Designing a minibinder against 2-C-methyl-D-erythritol 2,4-cyclodiphosphate synthase

The target is 2-C-methyl-D-erythritol 2,4-cyclodiphosphate synthase from Clostridium botulinum, an enzyme of isoprenoid precursor synthesis. The site consists mostly of loops, with a stretch of helix alongside.

Target sequence: MRIGLGYDVHKLVENRPLIIGGVTIPHDKGLLGHSDADVLVHAIMDALLGAAALGDIGKHFPDSDKNFKNISSLLLLSKVKDLINKEGYKIVNIDCTIIAQKPKMLYHIDAMKKNICKCLKLDNNMLNIKATTEEGLGFTGKEEGISANAICLLD

Starting binder, 86 residues: GREEKAQRIFEDLKKEAPEFGLSDTLLYAIAQFILQLMEDAEDLDADEQEEKVIEMFTDFHKDNKGDKKQKMLQAFIKVIRRAVRQ

The two are predicted to dock like this:
């Protein structure tokens, strides 16, 4: 069995949709990035790649490749699933934390779980998603960005 | 499909709430959220679905806008009632 850890962060900017876990969330700002900037899905991708010792997102989906511009991160997640399956691994479970001062994630967590579990072909109890603020501290607490952590177990 | 439903809700939001100064990006995100709430309650009959979606959206609105935007909330509720009944 193998463990993997993923971390990602994106800057909050005006005039961009906020997409987390494949869910479009009503908010005045969205996350900046080459893809749809889905910070949670990216953290999960890096956890899976890390557990398989396949490097990180940047190795497999470089920003210099125009084929990935504005692509849905859930499509990239499907490609990561195929990569780890090709190496002979399967996902046992995933645990995640979204770090955001605003907006409240509570209303969106179930939809995020549905999207990600559908993409990875996981039972609902194999994925857990948590959210926390930073108590107004630092760049997340001051609403300059949103970050996410993910840990996974492969068998 | 789902994108067509989201677009219809978005256009209805634009017509119902033009005076509130909300960006197209935000209105489209609200349309997507309404559609997600409708899908989460799709196993309920139309009356129960409508009540559930309005309840969830109202809680979301209060958490994000407070009580000061009651006219805005009522505009969104009109859109929700029409979307659920279609």
């Amino acid at each position: 069995m193998r463990i993997g850890l993923g971390y990602d962060v994106h800057k909050l900017v005006e005039n961009r949709p906020l997409i987390i876990g494949g869910v479009t969330i009503p908010h005045d700002k969205g996350l900046l990035g080459h893809s749809d900037a889905d910070v949670l899905v990216h953290a999960i991708m890096d956890a899976l790649l890390g557990a398989a010792a396949l490097g990180d997102i940047g190795k497999h989906f470089p920003d210099s490749d125009k084929n990935f511009k504005n692509i849905s991160s859930l499509l990239l997640l499907s490609k990561v699933k195929d990569l780890i399956n090709k190496e002979g691994y399967k996902i046992v479970n995933i645990d995640c934390t979204i770090i955001a001062q605003k907006p409240k994630m509570l209303y969106h967590i179930d939809a995020m779980k549905k999207n990600i579990c559908k993409c990875l072909k996981l039972d609902n109890n194999m994925l857990n998603i948590k959210a926390t603020t930073e108590e107004g501290l630092g760049f997340t607490g001051k609403e300059e960005g949103i970050s996410a952590n993910a840990i996974c177990l492969l068998d | 499909g789902r994108e067509e439903k989201a677009q219809r809700i978005f256009e209805d939001l634009k017509k119902e709430a033009p005076e509130f100064g909300l960006s197209d990006t935000l209105l489209y995100a609200i349309a997507q959220f309404i559609l997600q709430l409708m899908e989460d309650a799709e196993d309920l009959d139309a009356d129960e679905q409508e009540e559930k979606v309005i309840e969830m959206f109202t809680d979301f609105h209060k958490d994000n806008k407070g009580d000061k935007k009651q006219k805005m909330l009522q505009a969104f509720i009109k859109v929700i009632r029409r979307a659920v009944r279609q």

Initially, the binder's second helix lies against target Pro17, Thr24, Pro26 and His27 and reaches Tyr107, His108, Ala111 and Lys114. Its third helix and the following loop meet target Pro26, Lys104 and Tyr107. Every structure and binding verdict here comes from computation rather than measurement. All changes are made to the binder, and each design is built from and compared with the best design so far.

1. Problem: Thr25 changes to Ile, Met56 to Ile and Phe60 to Tyr. Thr25 touches target Pro17, Met56 grazes Tyr107, and Phe60 rests on Pro26 and Tyr107. Is an improvement predicted? Solution: Yes, a slight one, and all three changes carry forward. Ile25 spans target Asn15, Arg16 and Pro17, Ile56 settles against Tyr107, and Tyr60 hydrogen-bonds to His108 and the Pro26 backbone. Fuller packing or the new hydroxyl may help, but their effects cannot be separated here.

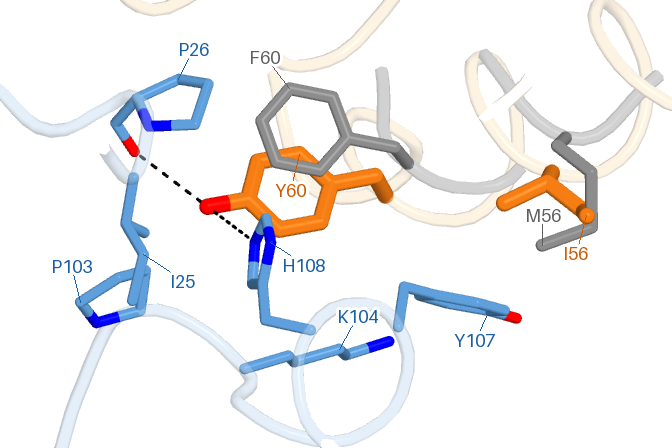
Phe60 to Tyr and Met56 to Ile near target Pro26, Tyr107 and His108, with old side chains gray, new ones orange and target residues blue. Each close-up shows one of several predicted models, with close polar atoms joined by dashes; the text follows the consensus of the predictions, so the two can differ.

2. Problem: Asp59 changes to Lys and Tyr60 to Asn. Asp59 hydrogen-bonds to target Tyr107, while Tyr60 engages Pro26, Tyr107 and His108. What is your verdict? Solution: Unfavourable; predicted binding falls sharply, and the changes are dropped. The binder cannot be placed reliably, so its contacts are unknown. Losing the ring, or bringing positive charge near target Lys104, could be responsible.

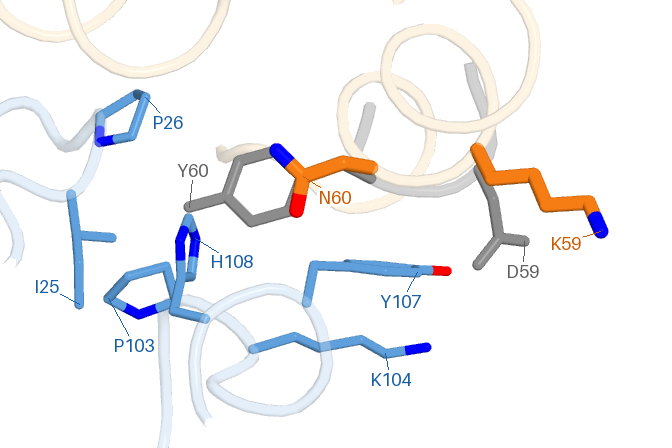
Tyr60 to Asn and Asp59 to Lys, with target Pro26, Lys104, Tyr107 and His108.

3. Problem: Ile25, which covers target Asn15 through Pro17, changes to Asn, and Gln36, against target Ala111, to Tyr. Is this worth pursuing? Solution: No, it is predicted to bind worse. Asn25 only brushes that loop, Tyr36 still meets target Ala111, and binder Asp40 loses its salt bridge to target Lys114. Reduced packing from the polar Asn is a plausible cause, though Tyr36 may contribute.

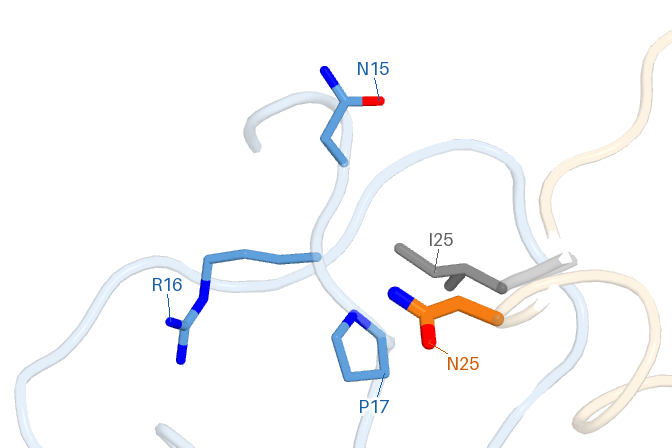
Ile25 to Asn beside target Asn15, Arg16 and Pro17.

4. Problem: Gln32, against target Thr24, changes to Leu, and Tyr60, hydrogen-bonded to target Pro26 and His108, to Phe. How does binding change? Solution: Predicted binding stays about level, so neither change is kept. Leu32 still touches target Thr24, and Phe60 lies against Pro26, Pro103, Tyr107 and His108. This suggests that the ring at position 60 matters more than its hydroxyl.

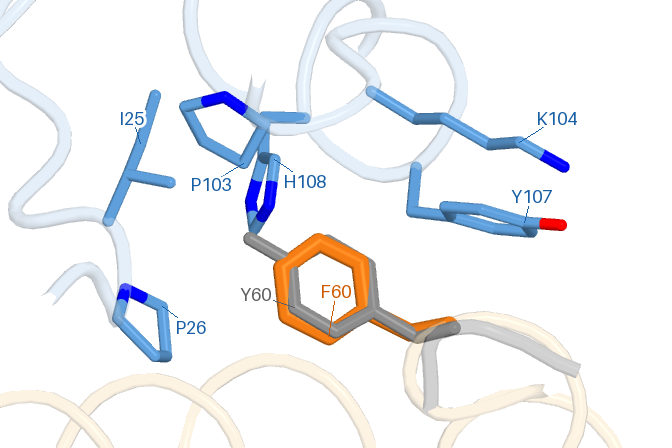
Tyr60 to Phe among target Pro26, Pro103, Tyr107 and His108.

5. Problem: Say Gln36 changes to Ser and Tyr60 to Ile. The first touches target Ala111, the second Pro26, Tyr107 and His108. Gain, loss or no real change? Solution: A predicted loss, and the design is discarded. Ser36 hardly reaches target Ala111, Ile60 retains only Tyr107, and binder Asp40 ends up near the like-charged target Asp110. Both smaller side chains probably cover the site less well.

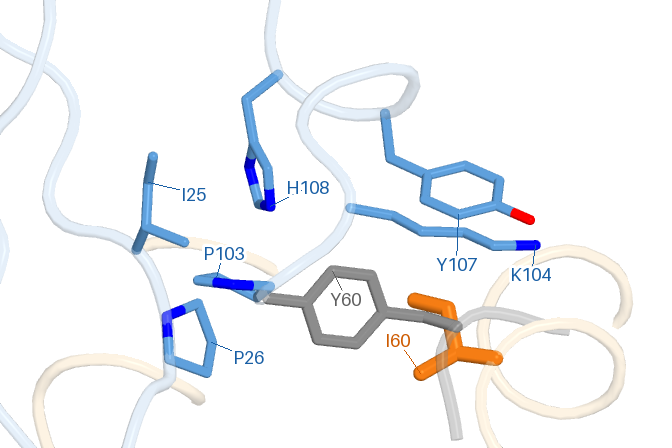
Tyr60 to Ile, with target Pro26, Tyr107 and His108.

6. Problem: Pro18 changes to Ala, Tyr28 to Arg and Gln32 to Met. Only Gln32 has a steady partner, target Thr24. Does this improve on the best design so far? Solution: No, the prediction is roughly equal, and nothing is kept. Met32 maintains the contact, while Ala18 and Arg28 form none that lasts. Target Thr24 seems to accept either a polar or a greasy neighbour.

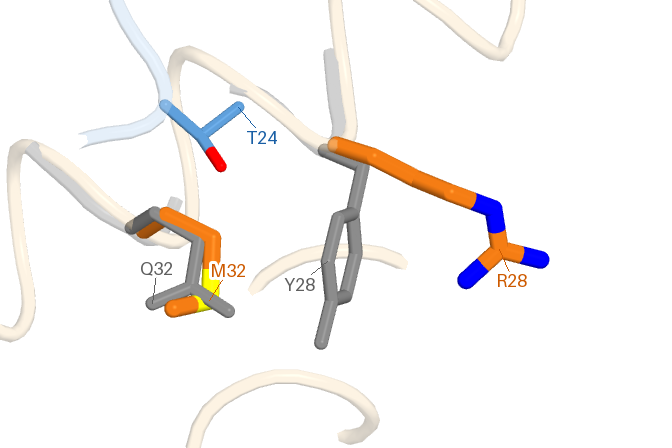
Gln32 to Met and Tyr28 to Arg, with target Thr24.

7. Problem: Ala29, against target Pro26, changes to Thr, and Lys62, near the like-charged target Lys104, to Asp. What verdict would you give? Solution: Neutral; predicted binding is flat, and the design is set aside. Thr29 touches target Thr24, Ile25 and Pro26, and both Asp62 and Asp59 form salt bridges with target Lys104. However, binder Ile25 leaves the target's Asn15 to Pro17 stretch, which may cancel those gains.

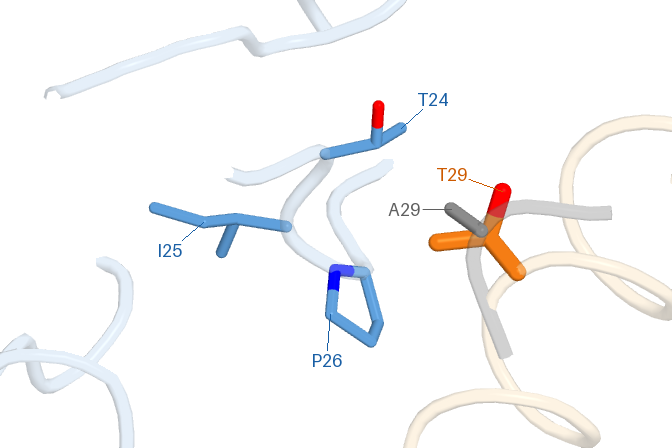
Ala29 to Thr beside target Thr24, Ile25 and Pro26.

8. Problem: Ala29 changes to Met, Gln32 to Tyr and Asp59 to Glu. The old residues contact target Pro26, Thr24 and Tyr107, respectively. Is this design worth taking further? Solution: No, it is predicted to bind far worse. No dependable placement emerges, so contacts cannot explain the result. Bulk at positions 29 and 32 may crowd the target loop.

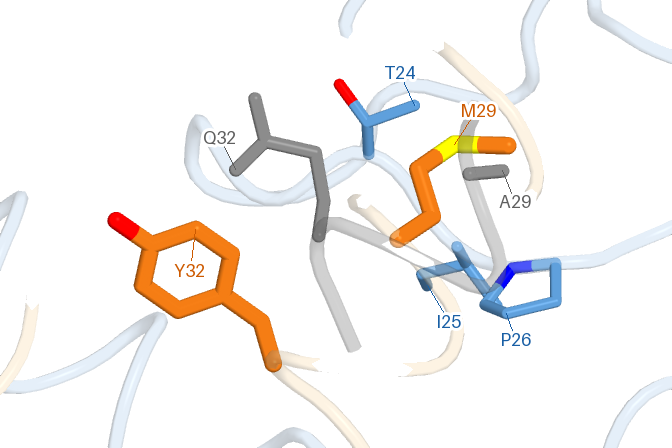
Ala29 to Met and Gln32 to Tyr, with target Thr24, Ile25 and Pro26.

9. Problem: Ile56 changes to Met, Asp59 to Glu and Lys65 to Phe. The first two touch target Tyr107, and Lys65 has no regular partner. What happens to binding? Solution: It is predicted to stay much as it is, so the changes are left behind. Met56 and Glu59 both hold on to target Tyr107, and Phe65 remains unengaged. Glu59 thus seems tolerable, pointing to Met29 or Tyr32 as the trouble in design 8.

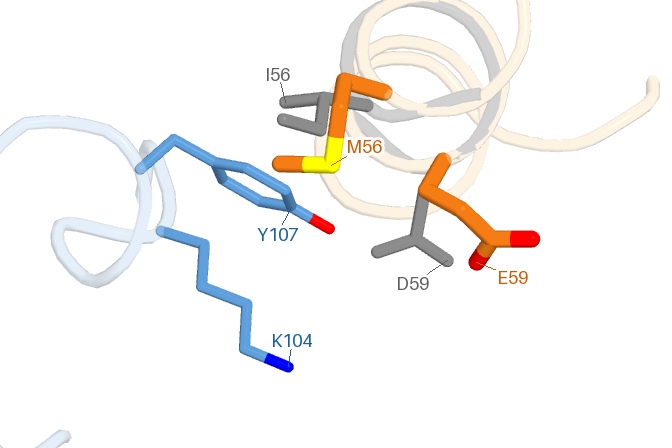
Asp59 to Glu and Ile56 to Met, with target Lys104 and Tyr107.

10. Problem: Suppose Ile30 changes to Val, Phe57 to Val and Lys69 to Ala. Only Ile30 consistently touches the target, at Pro26. Gain, loss or no real change? Solution: A predicted gain, and all three carry forward. Val30 still meets target Pro26, and the other two stay off the interface. The contacts do not explain the gain, although the binder's helices might settle differently with smaller side chains.

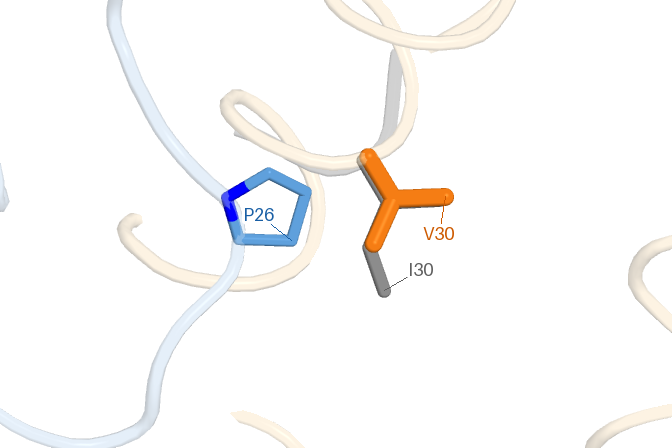
Ile30 to Val beside target Pro26.

11. Problem: Gln32, now just grazing target Thr24, changes to Leu, and Ile56, against target Tyr107, to Thr. Is this predicted to be an improvement? Solution: No, the prediction is a large step backward, and both are dropped. Leu32 rests on target Thr24, but Thr56 scarcely reaches Tyr107, and binder Tyr60 loses its packing against Pro26. Since Leu32 is tolerated in design 4 and Met56 in design 9, the smaller, more polar Thr56 is the likelier cause.

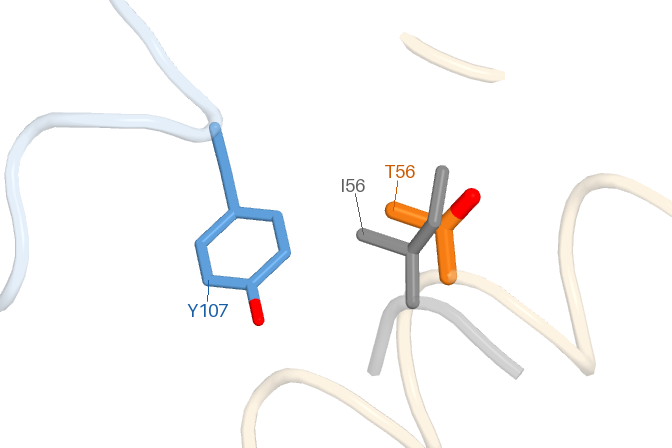
Ile56 to Thr beside target Tyr107.

12. Problem: Leu26, against target Pro26 and His27, changes to Tyr, and Gln70, with no stable target contact, to Glu. What is the verdict? Solution: Favourable; predicted binding rises, and both carry forward. Tyr26 keeps the same partners, and Glu70 has none. Binder Gln32 regains its packing against target Thr24, while Tyr60 loses its hydrogen bond to target His108. An aromatic ring may suit the proline and histidine rings, but neither change is tested alone.

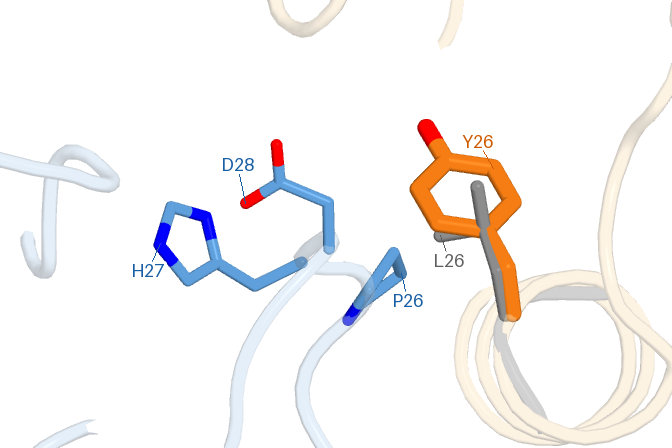
Leu26 to Tyr, with target Pro26, His27 and Asp28.

13. Problem: Ala17 changes to Thr, Asp24 to Pro and Gln32 to Met. Only Gln32 has a lasting contact, with target Thr24. Is this worth pursuing? Solution: Not for binding, which is predicted to be about unchanged. Met32 keeps that contact, and Thr17 and Pro24 add none. Binder Asp59 gains a salt bridge to target Lys104 as Tyr60 slips off target Tyr107, possibly an even trade.

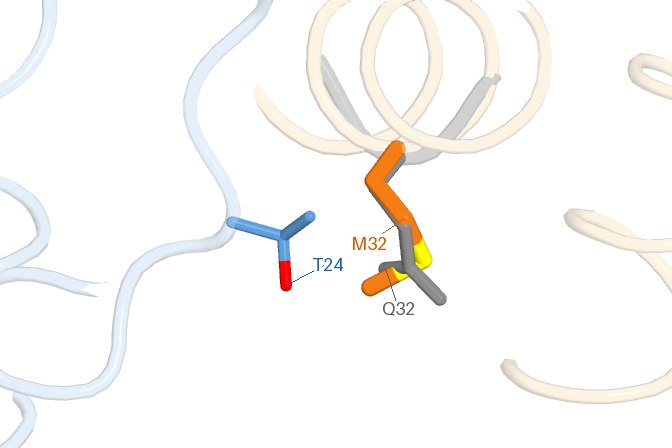
Gln32 to Met beside target Thr24.

14. Problem: Ala6 changes to Val and Asp67 to Glu. Neither old residue steadily touches the target. Briefly, how does binding respond? Solution: Predicted binding holds level, and neither is adopted. Both new residues remain off the interface, which probably explains the result despite some shifts in contacts elsewhere.

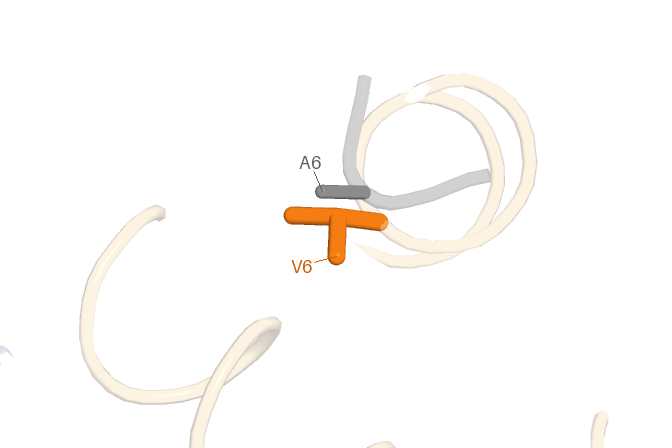
Ala6 to Val, with no target residue close enough to be drawn.

15. Problem: Say Asp40, salt-bridged to target Lys114, changes to Asn, and Lys62, currently without a steady partner, to Ser. Gain, loss or no real change? Solution: No real change is predicted, and the best design so far stands. Asn40 hydrogen-bonds to target Lys114, and Ser62 to target Lys104. A neutral polar group appears adequate at position 40, though the new contacts with Lys104 could mask a cost.

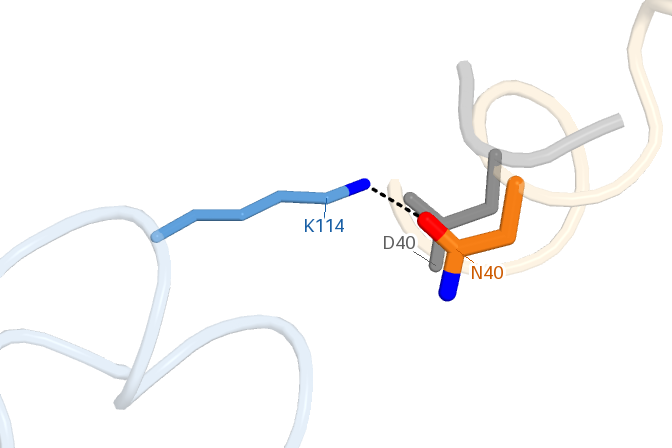
Asp40 to Asn beside target Lys114.

16. Problem: Tyr26 changes to Met, Gln32 to Tyr and Asp40 to Lys. Tyr26 touches target Pro26 and His27, Gln32 meets Thr24, and Asp40 pairs with Lys114. Would you expect an improvement? Solution: No, predicted binding is far worse, and the changes are rejected. Met26 keeps its partners and Lys40 pairs with target Asp110, but Tyr32 loses Thr24, and binder Ile25 leaves its target loop. Tyr32 also appears in design 8, making it a suspect, although the lost ring at 26 and reversed charge at 40 may contribute.

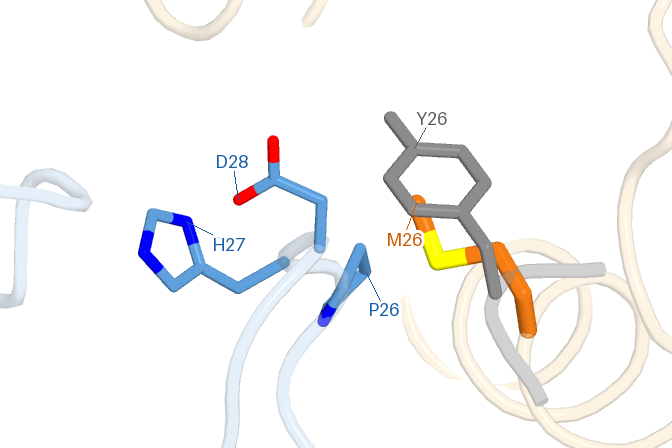
Tyr26 to Met, with target Pro26, His27 and Asp28.

The overall best is design 12, combining Thr25 to Ile, Leu26 to Tyr, Ile30 to Val, Met56 to Ile, Phe57 to Val, Phe60 to Tyr, Lys69 to Ala and Gln70 to Glu. It is predicted to bind far better than the start, with moderate confidence in the modelled interface.

Final sequence: GREEKAQRIFEDLKKEAPEFGLSDIYLYAVAQFILQLMEDAEDLDADEQEEKVIEIVTDYHKDNKGDKAEKMLQAFIKVIRRAVRQ

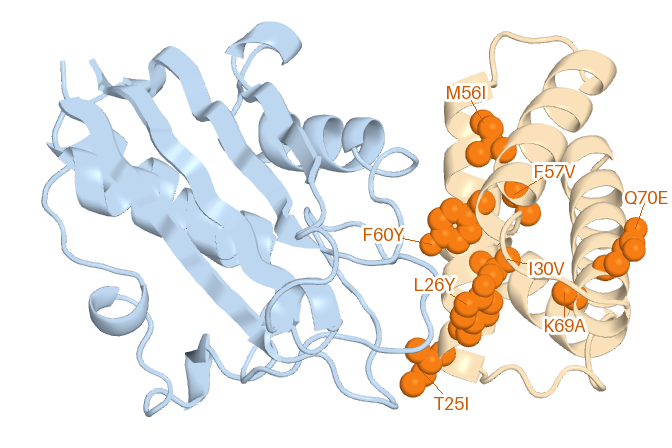
The final complex, with the target pale blue, the binder pale orange and side chains that differ from the start as orange spheres.

The predictions favour a binder that covers target Pro26, Tyr107 and His108 with rings, here Phe33 and either Tyr or Phe at 60. Around these, they favour Ile at binder position 25 against target Asn15 through Pro17, Tyr at 26, compact residues at 29 and 30, Ile or Met at 56, and an acidic residue at 59. Gln, Leu or Met can serve at 32, and Gln36 supplies the contact with target Ala111. Salt bridges to target Lys104 and Lys114 come and go without a consistent effect.

Because the changes come in groups, these preferences are inferences. With that caution, the predictions argue against Asn at binder position 25, Met at 29, Tyr at 32, Ser or Tyr at 36, Lys at 40 or 59, Thr at 56, and any loss of the ring at 60.